Interviewer: The target is a beta-1,4-galactosyltransferase from Halobacteria, and we begin with a 67-residue minibinder.

Target sequence: MIFGTVGTHDQSFNRLLAGLDELADDYDEIVAQVGHSTYRPEHIQWFDFVSESKINEYYQNASVVVGHAGAGTILTALSYRKPLVLMPRRKQYDEHLDNHQLELTEALRDRDDVFVVANVDDLKGAIDKALAHTPTTSESAGELATYLSANIDQMVD

Starting binder: MSEEEYEKVEEIAGRIIVKMYSRGLPLDVMDSKEYREIIEELIREDGYDEEIVEKAVEYYEKQPGKQ

What is the site like?

Designer: The binder's first and third helices meet a hydrophobic patch on the target, including A71, L75, L104 and L108, bordered by polar residues such as H9, S79, D110 and R111. All structures and substitution effects here are computed, not measured.

Interviewer: Is L27V, in a binder loop, likely to strengthen binding?

Designer: No, it's probably neutral. Leucine grazes target L75 and L78, while valine rests against L75. Either hydrophobic side chain seems adequate, and the starting design remains the incumbent.

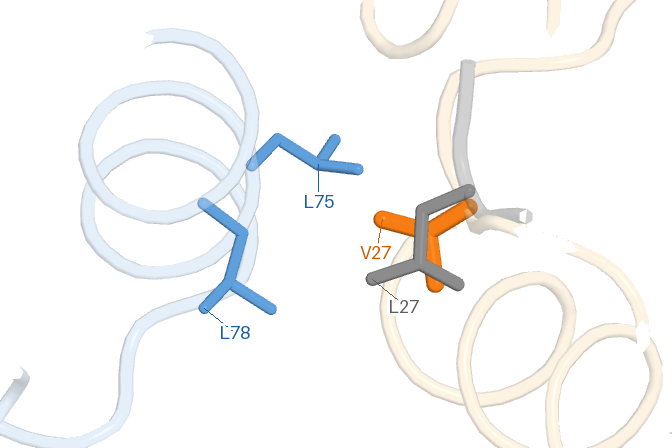
L27V near target L75 and L78, with the old binder overlaid on the new pose, the old side chain gray, the new one orange and target residues blue. Throughout, dashed lines are the polar contacts of just the one model drawn; some don't hold up in repeat predictions, and the text doesn't count them.

Interviewer: Should P64M, in helix 3, be considered a gain-of-binding variant?

Designer: Yes, the predicted gain is large, and it becomes the incumbent. Proline touches target N56, T76 and Y80 and makes a backbone hydrogen bond to S79. Methionine lies against L75 and S79, so its flexible, nonpolar chain may suit the patch better. Other contacts move too: binder K62 gains a salt bridge to target E52, binder P26 reaches target E143, and binder E10 trades its hydrogen bond to target H9 for one to the A71 backbone.

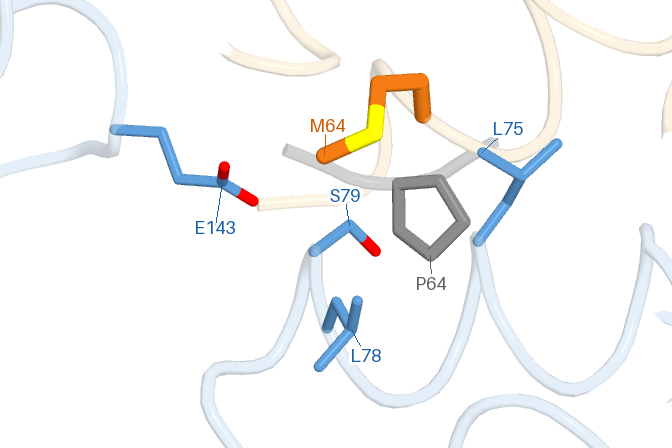
P64M with target L75, L78, S79 and E143, the old binder overlaid on the new pose.

Interviewer: Does Y60Q, also in helix 3, weaken binding?

Designer: Yes, sharply in the prediction, so we keep tyrosine. Both residues contact target L75, but polar glutamine presumably covers a leucine less well than an aromatic ring does. Binder Y6 and E10 also lose hydrogen bonds to target T8 and the A71 backbone, respectively.

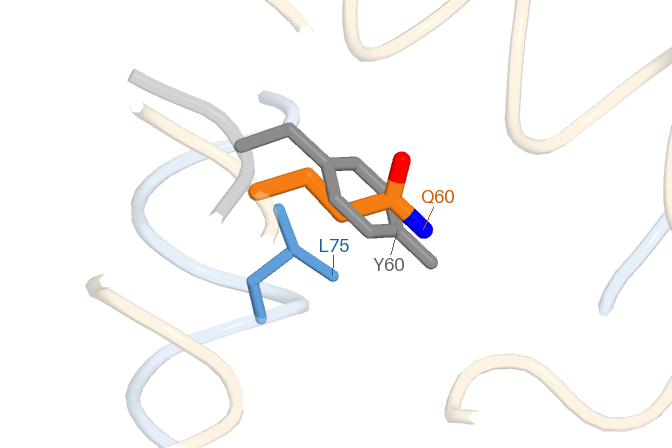
Y60Q beside target L75.

Interviewer: What's the effect of Y21H, in helix 1?

Designer: Positive, and strongly so in the model, making it the new incumbent. Tyrosine contacts target L108 and R111 and hydrogen-bonds to R111. Histidine still touches both, but hydrogen-bonds to D110 and the A107 backbone. The smaller ring, with its two nitrogens, seems to fit this polar rim better, and binder I17 gains contact with target L108.

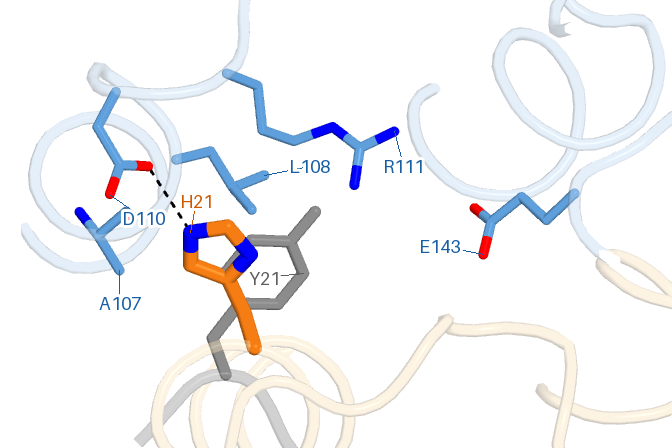
Y21H among target A107, L108, D110 and R111.

Interviewer: Would E3M/E10D/Q63N hurt how this binder sticks?

Designer: No, it's expected to help, and all three carry forward. M3 removes a negative charge near target D10 and adds contact with H9. Binder D10 keeps glutamate's hydrogen bonds to the target's A71 and G72 backbone and also touches G70. In helix 3, N63 retains the target L75 contact and T76 hydrogen bond, but loses a backbone bond to S79. Relieving repulsion and fitting more closely are both plausible benefits, though no single substitution can take the credit.

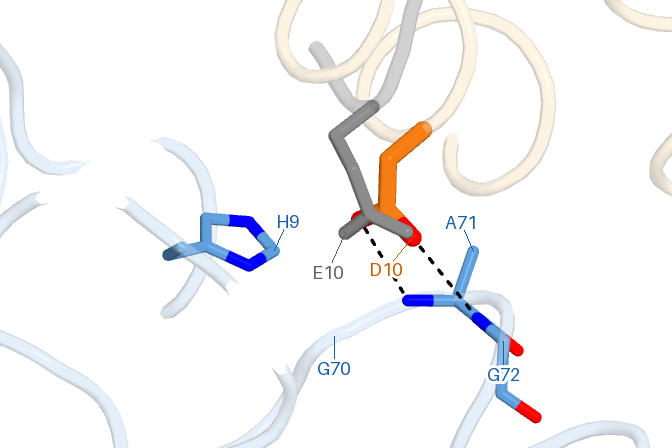
E10D beside target H9, G70, A71 and G72.

Interviewer: Where does D10N land relative to the incumbent?

Designer: Below it in predicted binding, so aspartate stays. Asparagine loses the backbone hydrogen bonds and only skims target G70, A71 and G72, while binder M3 and Y6 lose contact with target H9. The two side chains are similar in size, which suggests charge matters: backbone NH groups at the start of a helix are good partners for a carboxylate.

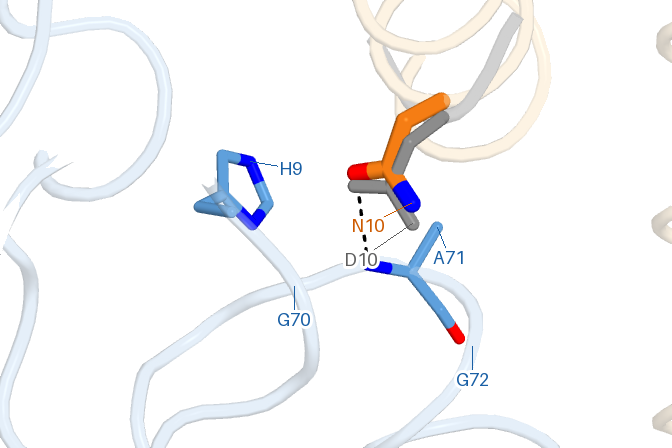
D10N with target H9, G70, A71 and G72.

Interviewer: Is E34Q, in helix 2, likely to strengthen binding?

Designer: No, probably neutral, and the incumbent stands. Neither residue makes lasting contact with the target, so removing the charge seems to matter little.

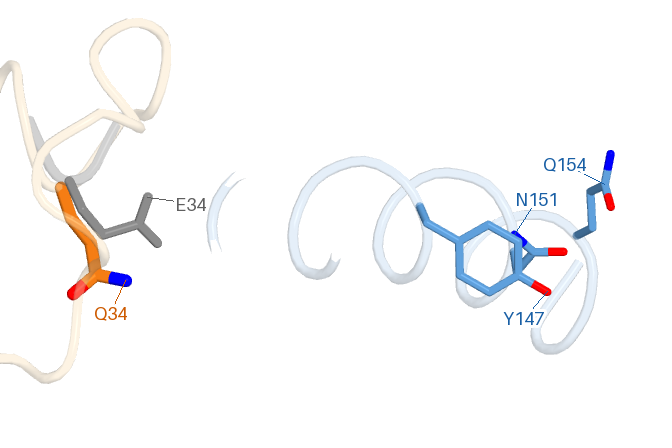
E34Q with target Y147, N151 and Q154.

Interviewer: Should D10E/R15V/N63K count as a gain-of-binding variant?

Designer: No, it's predicted to lose binding and is set aside. Binder E10 keeps the backbone hydrogen bonds but loses target G70. Valine in helix 1 gives up arginine's salt bridge to target E103 and merely brushes H100. K63 still touches target L75, but exchanges the T76 hydrogen bond for a backbone bond to S79. Any of these could contribute.

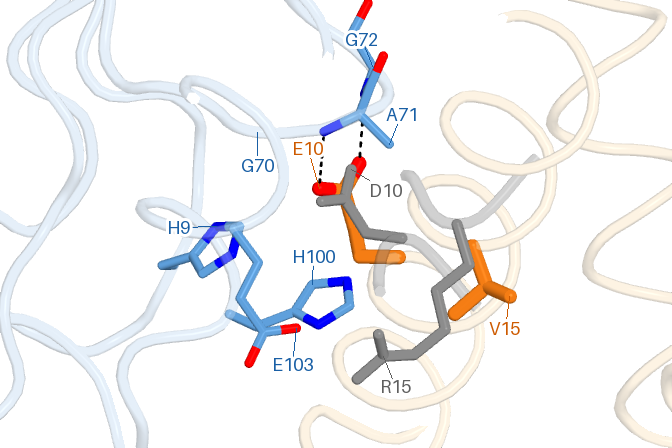
D10E and R15V with target H9, G70, A71, G72, H100 and E103.

Interviewer: Does Y60P weaken binding?

Designer: Yes, the modelled loss is large, and tyrosine stays. Proline has no stable target contact, the pose shifts, and binder Y59 and N63 lose target G72 and L75, respectively. Like glutamine, it removes the ring that covers L75, and it may also distort helix 3.

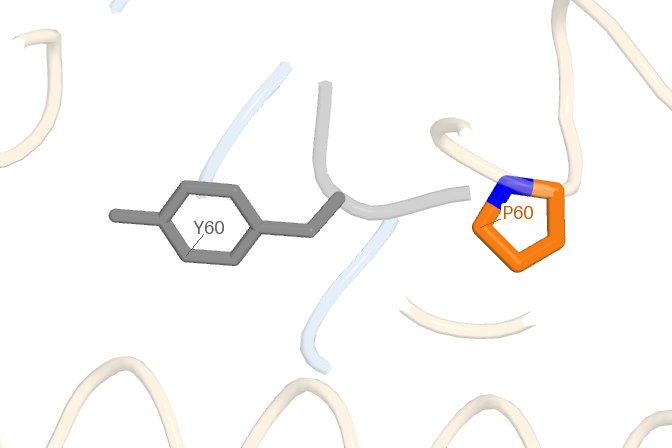
Y60P, with the old binder overlaid on the new pose and no target residue near enough to draw.

Interviewer: What's the effect of P26N, in a binder loop?

Designer: Neutral, by prediction, so proline remains. It rests against target E143, whereas asparagine only brushes E139. That peripheral contact seems dispensable.

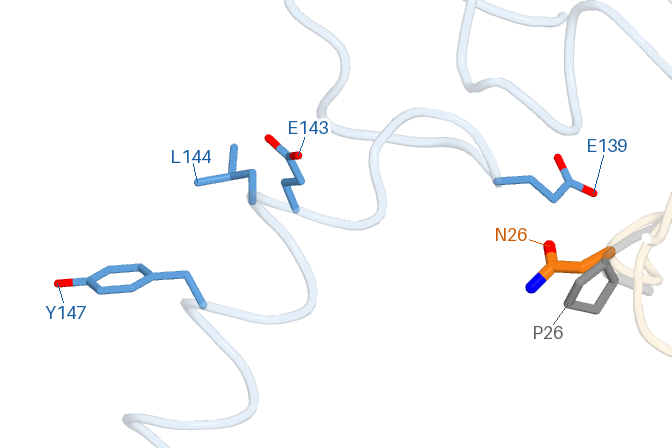
P26N near target E139, E143, L144 and Y147.

Interviewer: Would I17R/E34Q/Q67L hurt binding?

Designer: Yes, it's predicted to hurt badly and is dropped. The model cannot place this variant reliably, so its contacts are unknown. In the incumbent, I17 of helix 1 nestles among target A71, I74, L75, L104 and L108, an unfavorable place for a charge. That makes arginine the main suspect, since E34Q alone looks neutral. Still, I can't exclude the substitution at terminal Q67, which makes a backbone hydrogen bond to target S79.

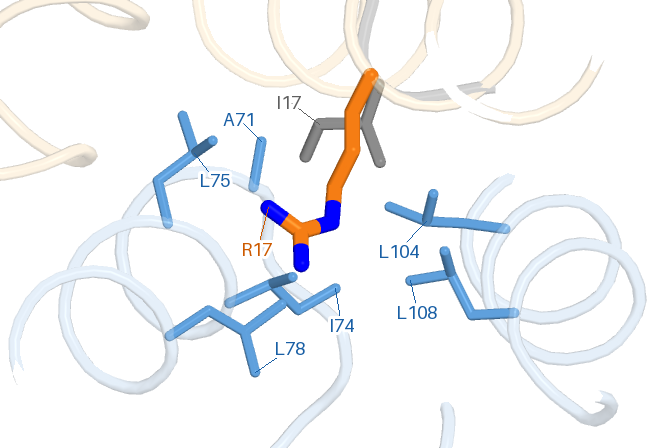
I17R overlaid on the earlier design's pose, among target A71, I74, L75, L78, L104 and L108.

Interviewer: Where does A13V/S32G/E34R land?

Designer: Far below the incumbent in the prediction, so none is kept. In helix 1, valine presses against target A71, which alanine only grazes. Loop residue 32 loses target Y147, and position 34 still has no lasting partner. Binder M3 and Y6 lose target H9, and binder D10 loses target G70. Valine may crowd the interface, or glycine may loosen the loop, but this round can't separate the effects.

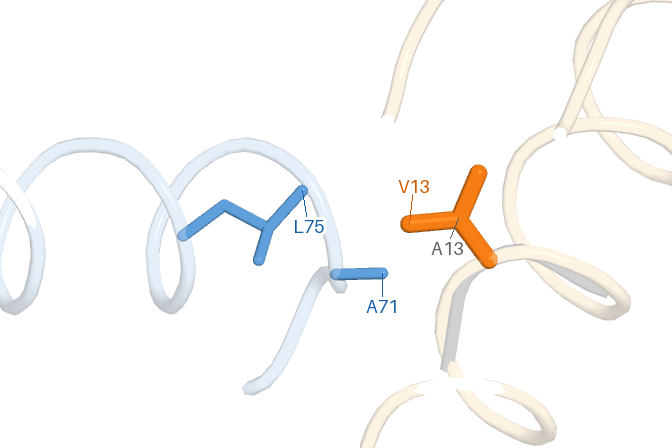
A13V beside target A71 and L75.

Interviewer: Is E34L likely to strengthen binding?

Designer: No, probably neutral, and glutamate stays. Leucine reaches target Q154, and binder R36 gains a salt bridge to target D157. These added contacts bring no apparent benefit, perhaps because they lie outside the main patch.

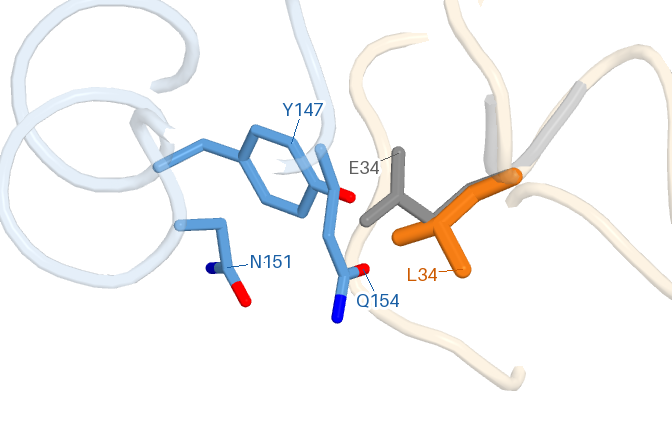
E34L near target Y147, N151 and Q154.

Interviewer: Should D10E/H21Y/N63M be considered a gain of binding?

Designer: No, it's a large predicted loss, and the incumbent holds. Binder E10 again loses target G70, and M63 cannot make asparagine's hydrogen bond to target T76. Y21 bonds to target R111 instead of D110 and the A107 backbone, while binder I17 and V18 lose target L108 and A107, respectively. Undoing Y21H probably contributes, given its effect alone.

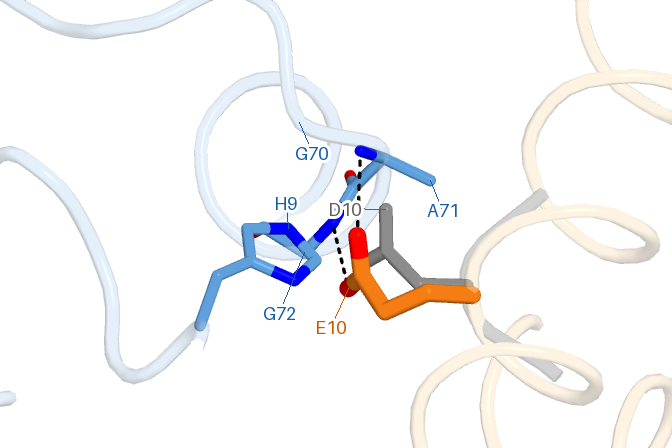
D10E beside target H9, G70, A71 and G72.

Interviewer: Does E11T, in helix 1, weaken binding?

Designer: No, predicted binding looks unaffected, so glutamate remains. Both residues touch target H100. Threonine removes a negative charge near target D98, but that repulsion seems to cost little.

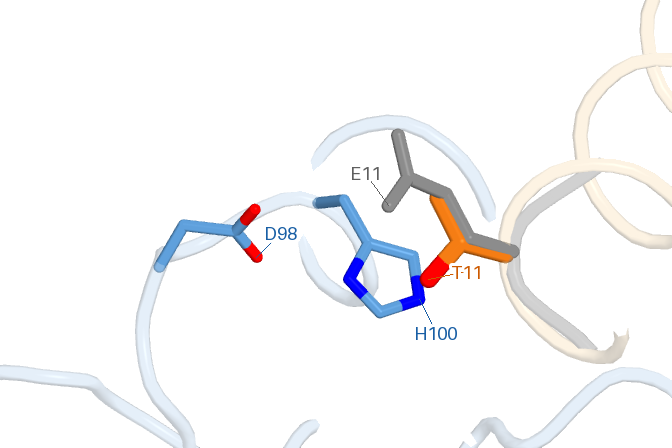
E11T near target D98 and H100.

Interviewer: What's the effect of M3Y/D10T/Y59H?

Designer: Negative, severely so in the model, and none carries forward. No reliable pose emerges. In the incumbent, M3 touches target H9 and D10, Y59 of helix 3 lies against target G72, and binder D10 bonds to the target backbone. Losing that carboxylate is a plausible cause, given D10N, but the other substitutions may share the blame.

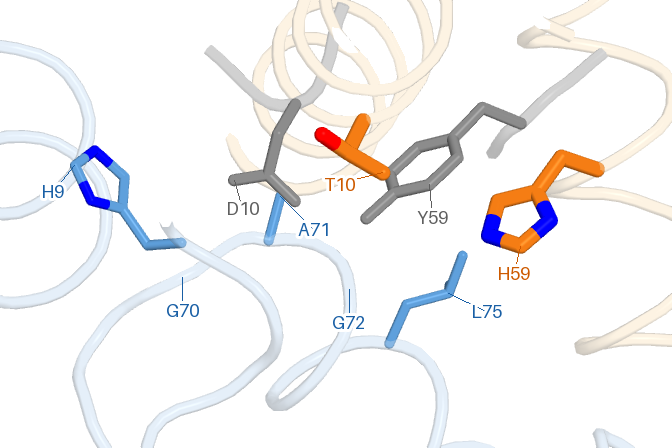
D10T and Y59H with target H9, G70, A71, G72 and L75.

Interviewer: Which design comes out best overall?

Designer: The one carrying E3M/E10D/Y21H/Q63N/P64M. It's predicted to bind far better than the start, with a confidently modelled interface.

Its sequence: MSMEEYEKVDEIAGRIIVKMHSRGLPLDVMDSKEYREIIEELIREDGYDEEIVEKAVEYYEKNMGKQ

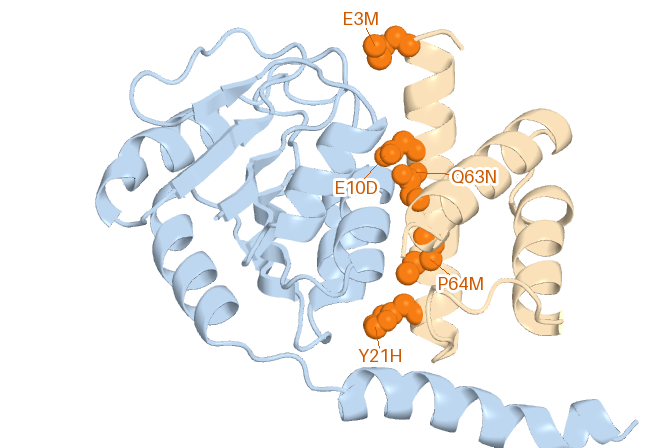
The final complex, with the target pale blue, the binder pale orange and side chains that differ from the start as orange spheres.

Interviewer: So what does this target want from a binder?

Designer: The predictions favor nonpolar cover for the patch around target L75, supplied by binder I17, the ring of Y60 and the flexible chain of M64. At the rim, they favor histidine at binder position 21, bonding to target D110 and the A107 backbone, and a carboxylate at binder position 10, probably aspartate, for the target's A71 and G72 backbone.

Binder M3 near target H9, R15 paired with target E103, and N63 bonded to target T76 are worth keeping, though their evidence comes only from combined substitutions. Binder positions 11, 26, 27 and 34 tolerate the single changes tried, with no predicted gain. The predictions argue against glutamine or proline at 60, asparagine at 10 and tyrosine at 21, and, less directly, against a buried charge at 17.